# Fitting a nanobody to a strand of a virion structural protein

A phenylalanine stands out on the target, a virion structural protein. In the starting model, the nanobody's framework and CDR2 gather against it while CDR3 pairs with its backbone.

Target sequence: MTFSVSKYKEKAPQIEAVEFRDMADAGLLANFAKAESFNAHVPNGELTLFLTASRFITLSVSDVLIKNGEEVSVMKGEDFYKQYEPA

Starting nanobody: EVQLVESGGGVVQPGRSLRLSCAASGFTISDYAMHWVRQAPGKGLEWIGNIRRGGRLLYNPSLKSLVTISRDDSTNTLYLQMNSLRAEDTAIYYCARQDDSVKVVDVENFDYWGKGTLVTVSS

Predicted complex (target, then binder):
């Protein structure tokens, strides 16, 4: 029986993500995040997703909404595309 | 040192109004997002609303018609006006501070909290 050492690499983690591009997508973003409701502030391009009674997320246009399992978060688009690639 | 002190709580009859105050020291409240949060007996924390830099308001959609948040910059004081109070509004009410740039708001992560003031709505 031969002893051997093998190289392995860790599997890349997979997340789901969607960029906030257009306020018209507010409802779709809310459904993606499983938000209970949302508030849209069109002049500033801000979308607030109310996740629970104690947690909400505010998105600006070009931010990316990220779902990792059940955890929802947000990144600026410029930072997201530096860190993540399509699967 | 940053401090937040709530006041104005007490026993009030259903249908009445009450205004809570939050006196801030050690910082200027207009530089931050200032929040109101409550916790009813045996329940989790419930975010009520905030006032951000520039005075923009956001409310919990479930409570929007019942509450009004305001800020007096000259006295460095945050207010919560509550109207048409009901038994289910019985809770400890807290004010809290957060950096205005934070996009993900979770009440468990606010950086400074007041001690709370108890409001009891009882007939």
């Amino acid at each position: 029986m031969t002893f051997s050492v093998s190289k392995y690499k860790e599997k890349a983690p997979q997340i789901e993500a969607v960029e906030f591009r257009d306020m018209a997508d507010a409802g779709l973003l809310a459904n993606f995040a499983k938000a209970e409701s949302f508030n849209a502030h069109v002049p500033n391009g801000e979308l607030t997703l109310f996740l629970t009674a104690s947690r909400f997320i505010t998105l600006s246009v070009s931010d990316v909404l990220i779902k990792n399992g059940e955890e929802v978060s947000v990144m600026k688009g410029e930072d997201f595309y530096k860190q993540y690639e399509p699967a | 040192e940053v401090q937040l002190v709530e006041s104005g709580g007490g026993v009030v009859q259903p249908g009445r109004s009450l205004r809570l105050s939050c006196a801030a020291s050690g910082f200027t409240i207009s530089d931050y997002a200032m929040h109101w949060v409550r916790q009813a007996p045996g329940k989790g924390l419930e975010w009520i609303g905030n006032i951000r830099r520039g005075g923009r308001l956001l409310y919990n959609p479930s409570l929007k018609s019942l509450v009004t948040i305001s800020r007096d910059d000259s006295t460095n004081t945050l207010y919560l006006q509550m109207n048409s109070l009901r038994a289910e509004d019985t809770a400890i009410y807290y004010c809290a501070r957060q950096d205005d740039s934070v996009k993900v708001v979770d009440v468990e992560n606010f950086d400074y909290w007041g001690k709370g003031t108890l409001v009891t709505v009882s007939s």

Every structure here is computed, and the effect of each substitution is inferred from predictions rather than measured. Numbering runs sequentially along each chain, without an antibody scheme. Each round starts from the parent sequence, the best design so far, which changes only when a variant improves on it.

## CDR2 and CDR3 along the target's strands

Round 1 combines Y59F in CDR2 with N109D in CDR3. Y59 only grazes target F50, and N109 has no lasting contact. Given this pair, the model would expect improved binding. F59 and D109 are just as peripheral, so contacts do not explain the gain. Both enter the parent sequence.

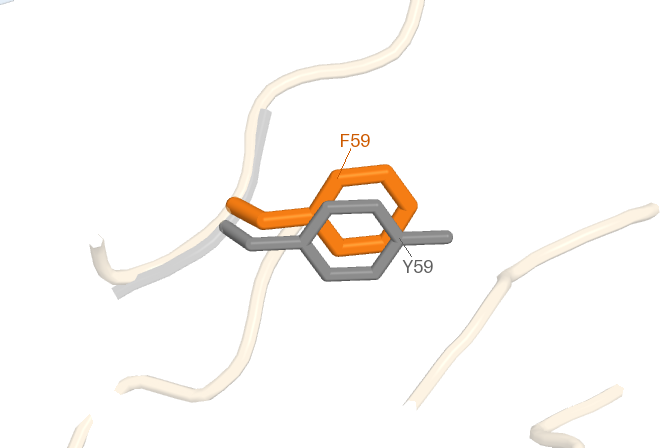
Y59F, with the old side chain gray and the new one orange; target residues, blue in close-ups, are too distant to appear here. In every panel, a dashed line is a polar contact in that particular model; the discussion ignores those that don't recur across predictions.

Round 2 tries F59L and K103H. F59 grazes target F50, while K103 in CDR3 hydrogen-bonds to target T58 and S60, forms a salt bridge with D63 and lies against V74. The short version: likely no change in predicted binding. L59 still grazes F50. H103 keeps T58 and V74 but loses S60 and D63, and binder E46 now meets target A53. The retained backbone bond to T58 may matter more than the lysine's charge.

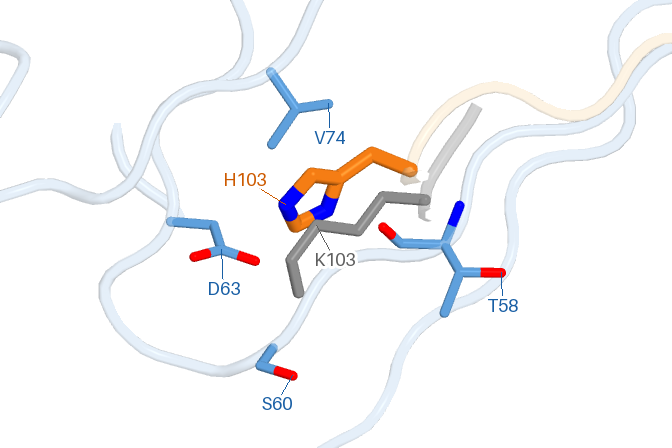
K103H beside target T58, S60, D63 and V74.

Round 3 brings L58D and V105I. Binder L58, in CDR2, rests on target N39, T48, F50 and F56; V105, in CDR3, touches F56 and pairs with its backbone. The model suggests that affinity stays where it was. D58 hydrogen-bonds to target N39, H41 and T48, perhaps offsetting lost hydrophobic contact on this partly polar patch. I105 keeps valine's contacts and adds target T58.

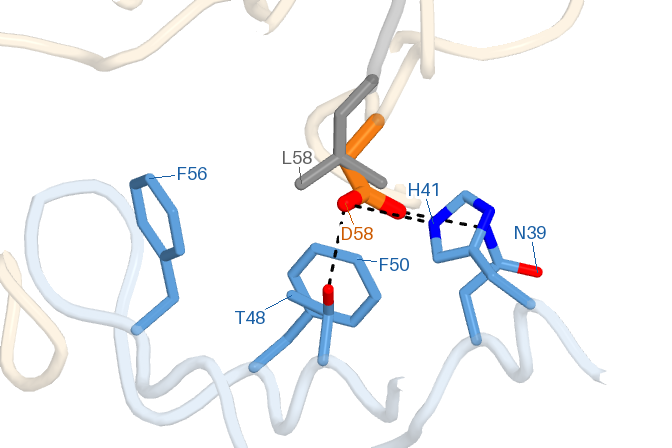
L58D among target N39, H41, T48, F50 and F56.

Round 4 pairs R56Y with V107H. Binder R56, in CDR2, touches target H41 and forms a salt bridge with E46; V107, in CDR3, sits against target S54, bonded backbone to backbone. Per the model, the pair probably lowers affinity sharply. No reliable pose emerges, so neither new ring can be singled out.

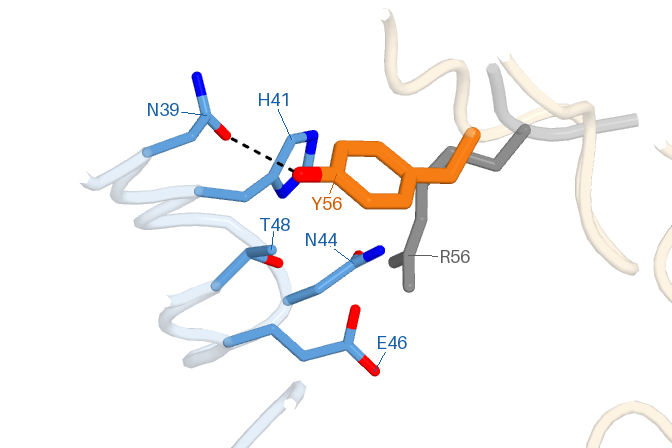
R56Y near target H41, N44 and E46.

## Around target E46, R55 and I57

Round 5 makes R52Q and V104Y. R52, in CDR2, forms a salt bridge with target E46, and V104, in CDR3, touches target I57. The predicted verdict is essentially unchanged binding. Q52 only brushes E46, while Y104 spreads over target L51, R55 and I57. Wider packing may balance the lost bridge, or neither change may matter much.

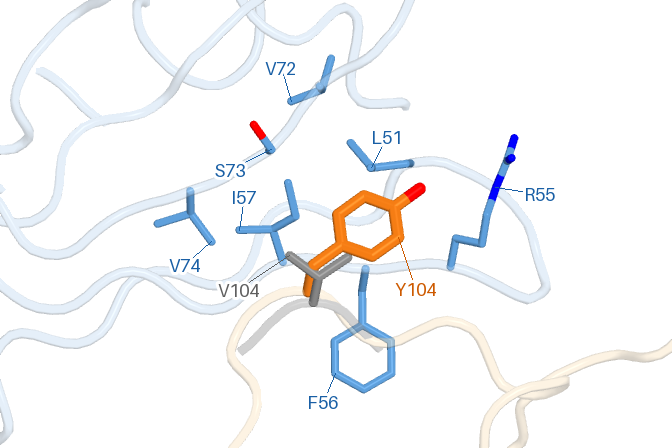
V104Y with target L51, R55, I57 and neighbors.

Round 6 combines V104Y with L58T, replacing the valine on target I57 and the leuc­ine on target N39, T48, F50 and F56. Given these substitutions, the model would expect greatly diminished binding. It cannot place the nanobody with confidence. Since Y104 is tolerated in round 5, suspicion falls on L58T or the combination. Threonine may reproduce neither leucine's packing nor aspartate's hydrogen bonds.

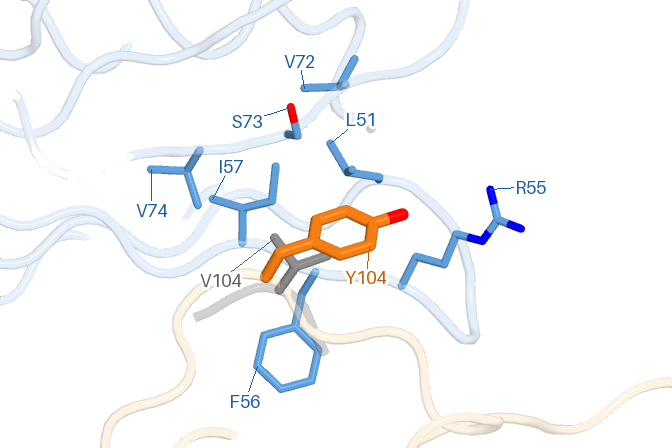
V104Y near target I57, S73 and V74.

Round 7 tries R56I and D106N. Binder R56 contacts target H41 and E46, while D106, in CDR3, lies against target R55 in a salt bridge. In short, predicted binding is likely unchanged. I56 merely skims target H41 and N44, N106 still leans on R55, and binder K103 loses its bond to target S60. Both replaced salt bridges appear dispensable here.

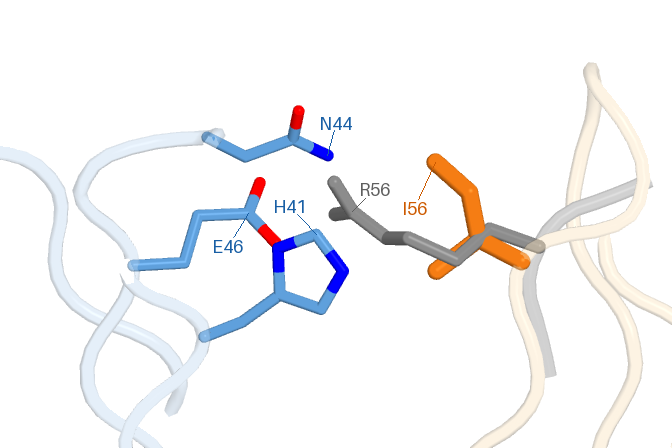
R56I beside target H41, N44 and E46.

Round 8 introduces R52A and D106W, at residues that form salt bridges with target E46 and R55, respectively. The model suggests that affinity ends up far lower than before. A52 makes no stable contact, and W106 lies on target L51 and R55. Binder E108 takes over the R55 bridge, but binder L58 leaves target F56. Since earlier rounds tolerate losing either bridge, alanine's small size or tryptophan's bulk seems a likelier cause, though losing both bridges together could also matter.

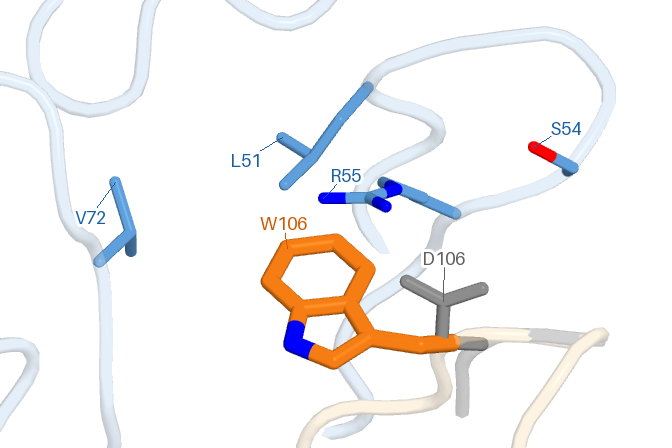
D106W among target L51, S54, R55 and V72.

## CDR3 beside target S73 and V74

Round 9 makes S101Y and V104E in CDR3. S101 has no persistent contact, and V104 touches target I57. Per the model, the pair probably boosts affinity. Y101 only brushes target T58. E104 keeps I57, forms a salt bridge with target R55, reaches S73 and V74, and hydrogen-bonds to the V74 backbone. Glutamate's length and polar tip plausibly help, although its effect is not isolated. Both substitutions join the parent sequence.

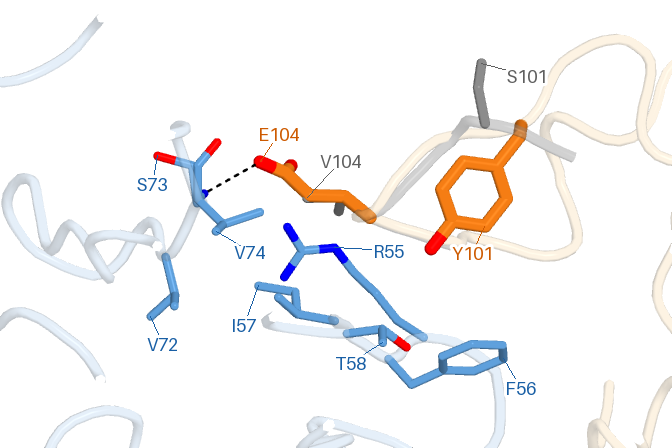
V104E and S101Y with target R55, I57, T58, S73 and V74.

Round 10 tests R56I and E104I. Binder R56 pairs with target E46, and E104 engages target R55, I57, S73 and V74. The computed verdict is about the same binding. I56 skims target H41 and N44, while I104 keeps the packing on I57, S73 and V74 without the polar bonds. Filling this patch may count for more than charge.

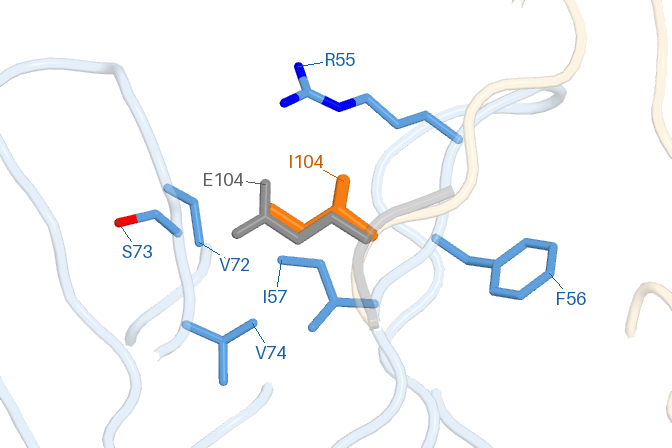
E104I beside target R55, I57, S73 and V74.

Round 11 combines N50L in CDR2 with E104P. Binder N50 grazes target F56, and E104 spans the patch from target R55 to V74. Given these changes, the model would expect diminished binding. L50 settles against F56, while P104 touches only target L51 and I57. Binder R52 loses its salt bridge, and K103 its backbone bond to target T58. Proline's constrained backbone may disturb strand pairing, though L50 could contribute.

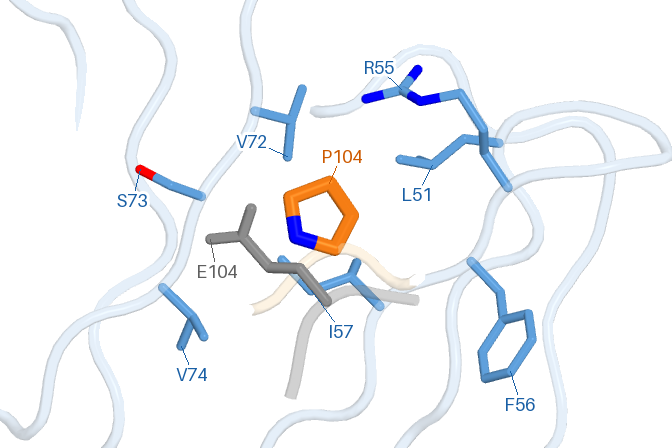
E104P with target L51, I57, V74 and neighbors.

Round 12 makes Q98N and V102I, at CDR3 positions with no stable target contact. The short version: likely better binding in the model. Neither new residue engages the target, and binder K103 loses packing against target D63 and V74, so the contacts offer no explanation. An effect on loop shape is possible. Both substitutions are carried forward.

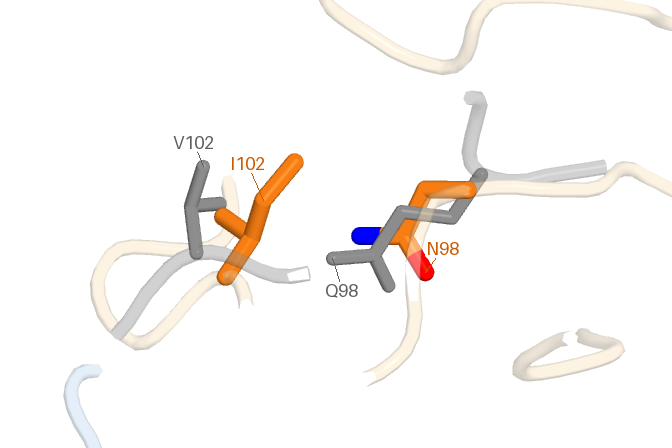
Q98N and V102I, with no target residue near enough to draw.

## Target F56 and its surroundings

Round 13 tries R56K and V105Y. Binder R56 bridges to target E46, and V105 holds target F56 through packing and a backbone bond. The model suggests that this leaves affinity much lower. K56 touches target N44 instead of E46, while Y105 keeps F56 and adds target T58. Because R56I variants lose the same bridge harmlessly, tyrosine's bulk is the likelier problem, although its contacts show no obvious fault.

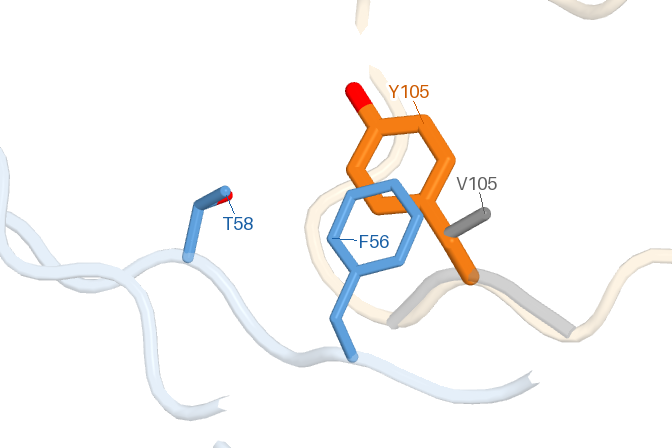
V105Y beside target F56 and T58.

Round 14 introduces E104W and V105W. In this parent sequence, E104 contacts target I57, S73 and V74, and V105 pairs with target F56. Per the model, affinity probably falls steeply. There is no trustworthy pose to inspect, but adjacent tryptophans may be too large to let the backbones meet.

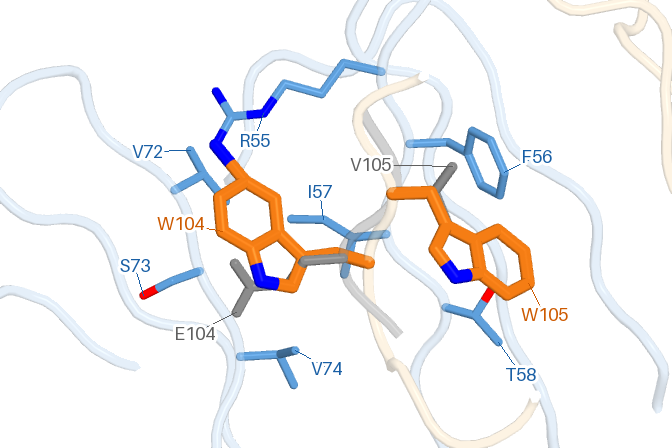
E104W and V105W with target F56, I57, S73 and V74.

Round 15 pairs V105L with D106W, replacing the residues that sit on target F56 and R55. The predicted verdict is greatly reduced binding. The model finds no convincing arrangement of the complex. D106W also features in round 8's large drop, which implicates its bulk without clearing leucine.

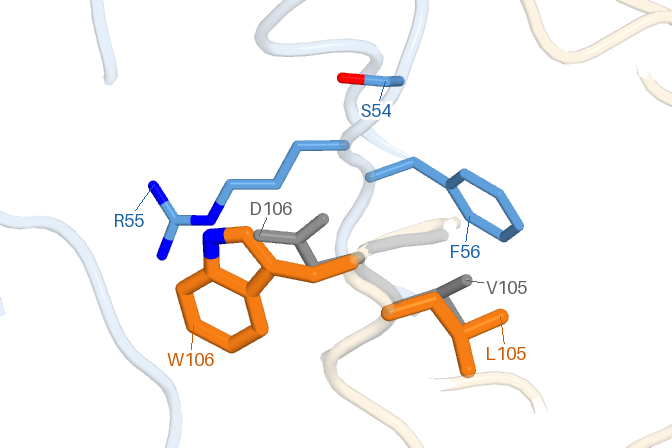
V105L and D106W near target S54, R55 and F56.

## CDR2 facing target E46 and F50

Round 16 makes R52G and F59D. R52 bridges to target E46, and F59 grazes target F50. Given this pair, the model would expect weaker binding. G52 has no lasting contact, while D59 still grazes F50. Glycine may leave a gap or loosen CDR2, but the new charge at 59 cannot be ruled out.

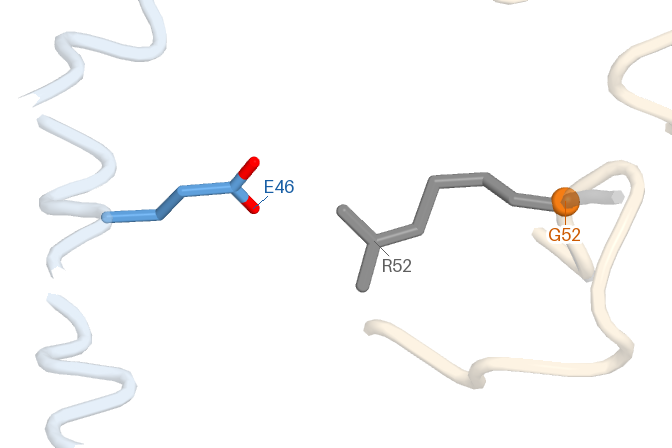
R52G beside target E46.

## The whole interface

The best design comes from round 12 and carries Y59F, Q98N, S101Y, V102I, V104E and N109D. Its predicted binding is far better than the starting nanobody's, with moderate confidence in the modelled interface.

Final sequence: EVQLVESGGGVVQPGRSLRLSCAASGFTISDYAMHWVRQAPGKGLEWIGNIRRGGRLLFNPSLKSLVTISRDDSTNTLYLQMNSLRAEDTAIYYCARNDDYIKEVDVEDFDYWGKGTLVTVSS

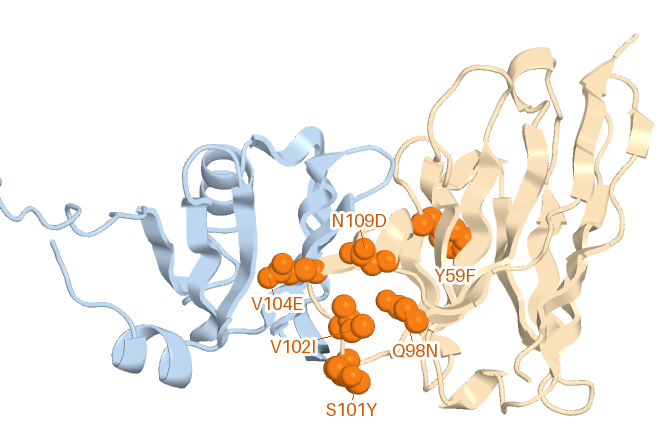
The final complex, with the target pale blue, the binder pale orange and side chains that differ from the start as orange spheres.

The predictions favor a CDR3 whose backbone at 103, 105 and 107 pairs with target T58, F56 and S54. Binder position 104 suits a side chain that reaches target I57, S73 and V74, as glutamate and isoleucine do. Valine or isoleucine fits 105, and aspartate or asparagine fits 106, against target R55.

Alongside that strand, the favored design covers target F50 with hydrophobic W47, L58 and P61, although a hydrogen-bonding aspartate is tolerated at 58. Individual salt bridges seem negotiable, but binder 52 fares better as a long polar residue facing target E46. Since every substitution comes paired with another, the warnings are tentative: the predictions disfavor large aromatics at binder 105 or 106, proline at 104, threonine at 58, very small residues at 52, and the combination of R56Y with V107H.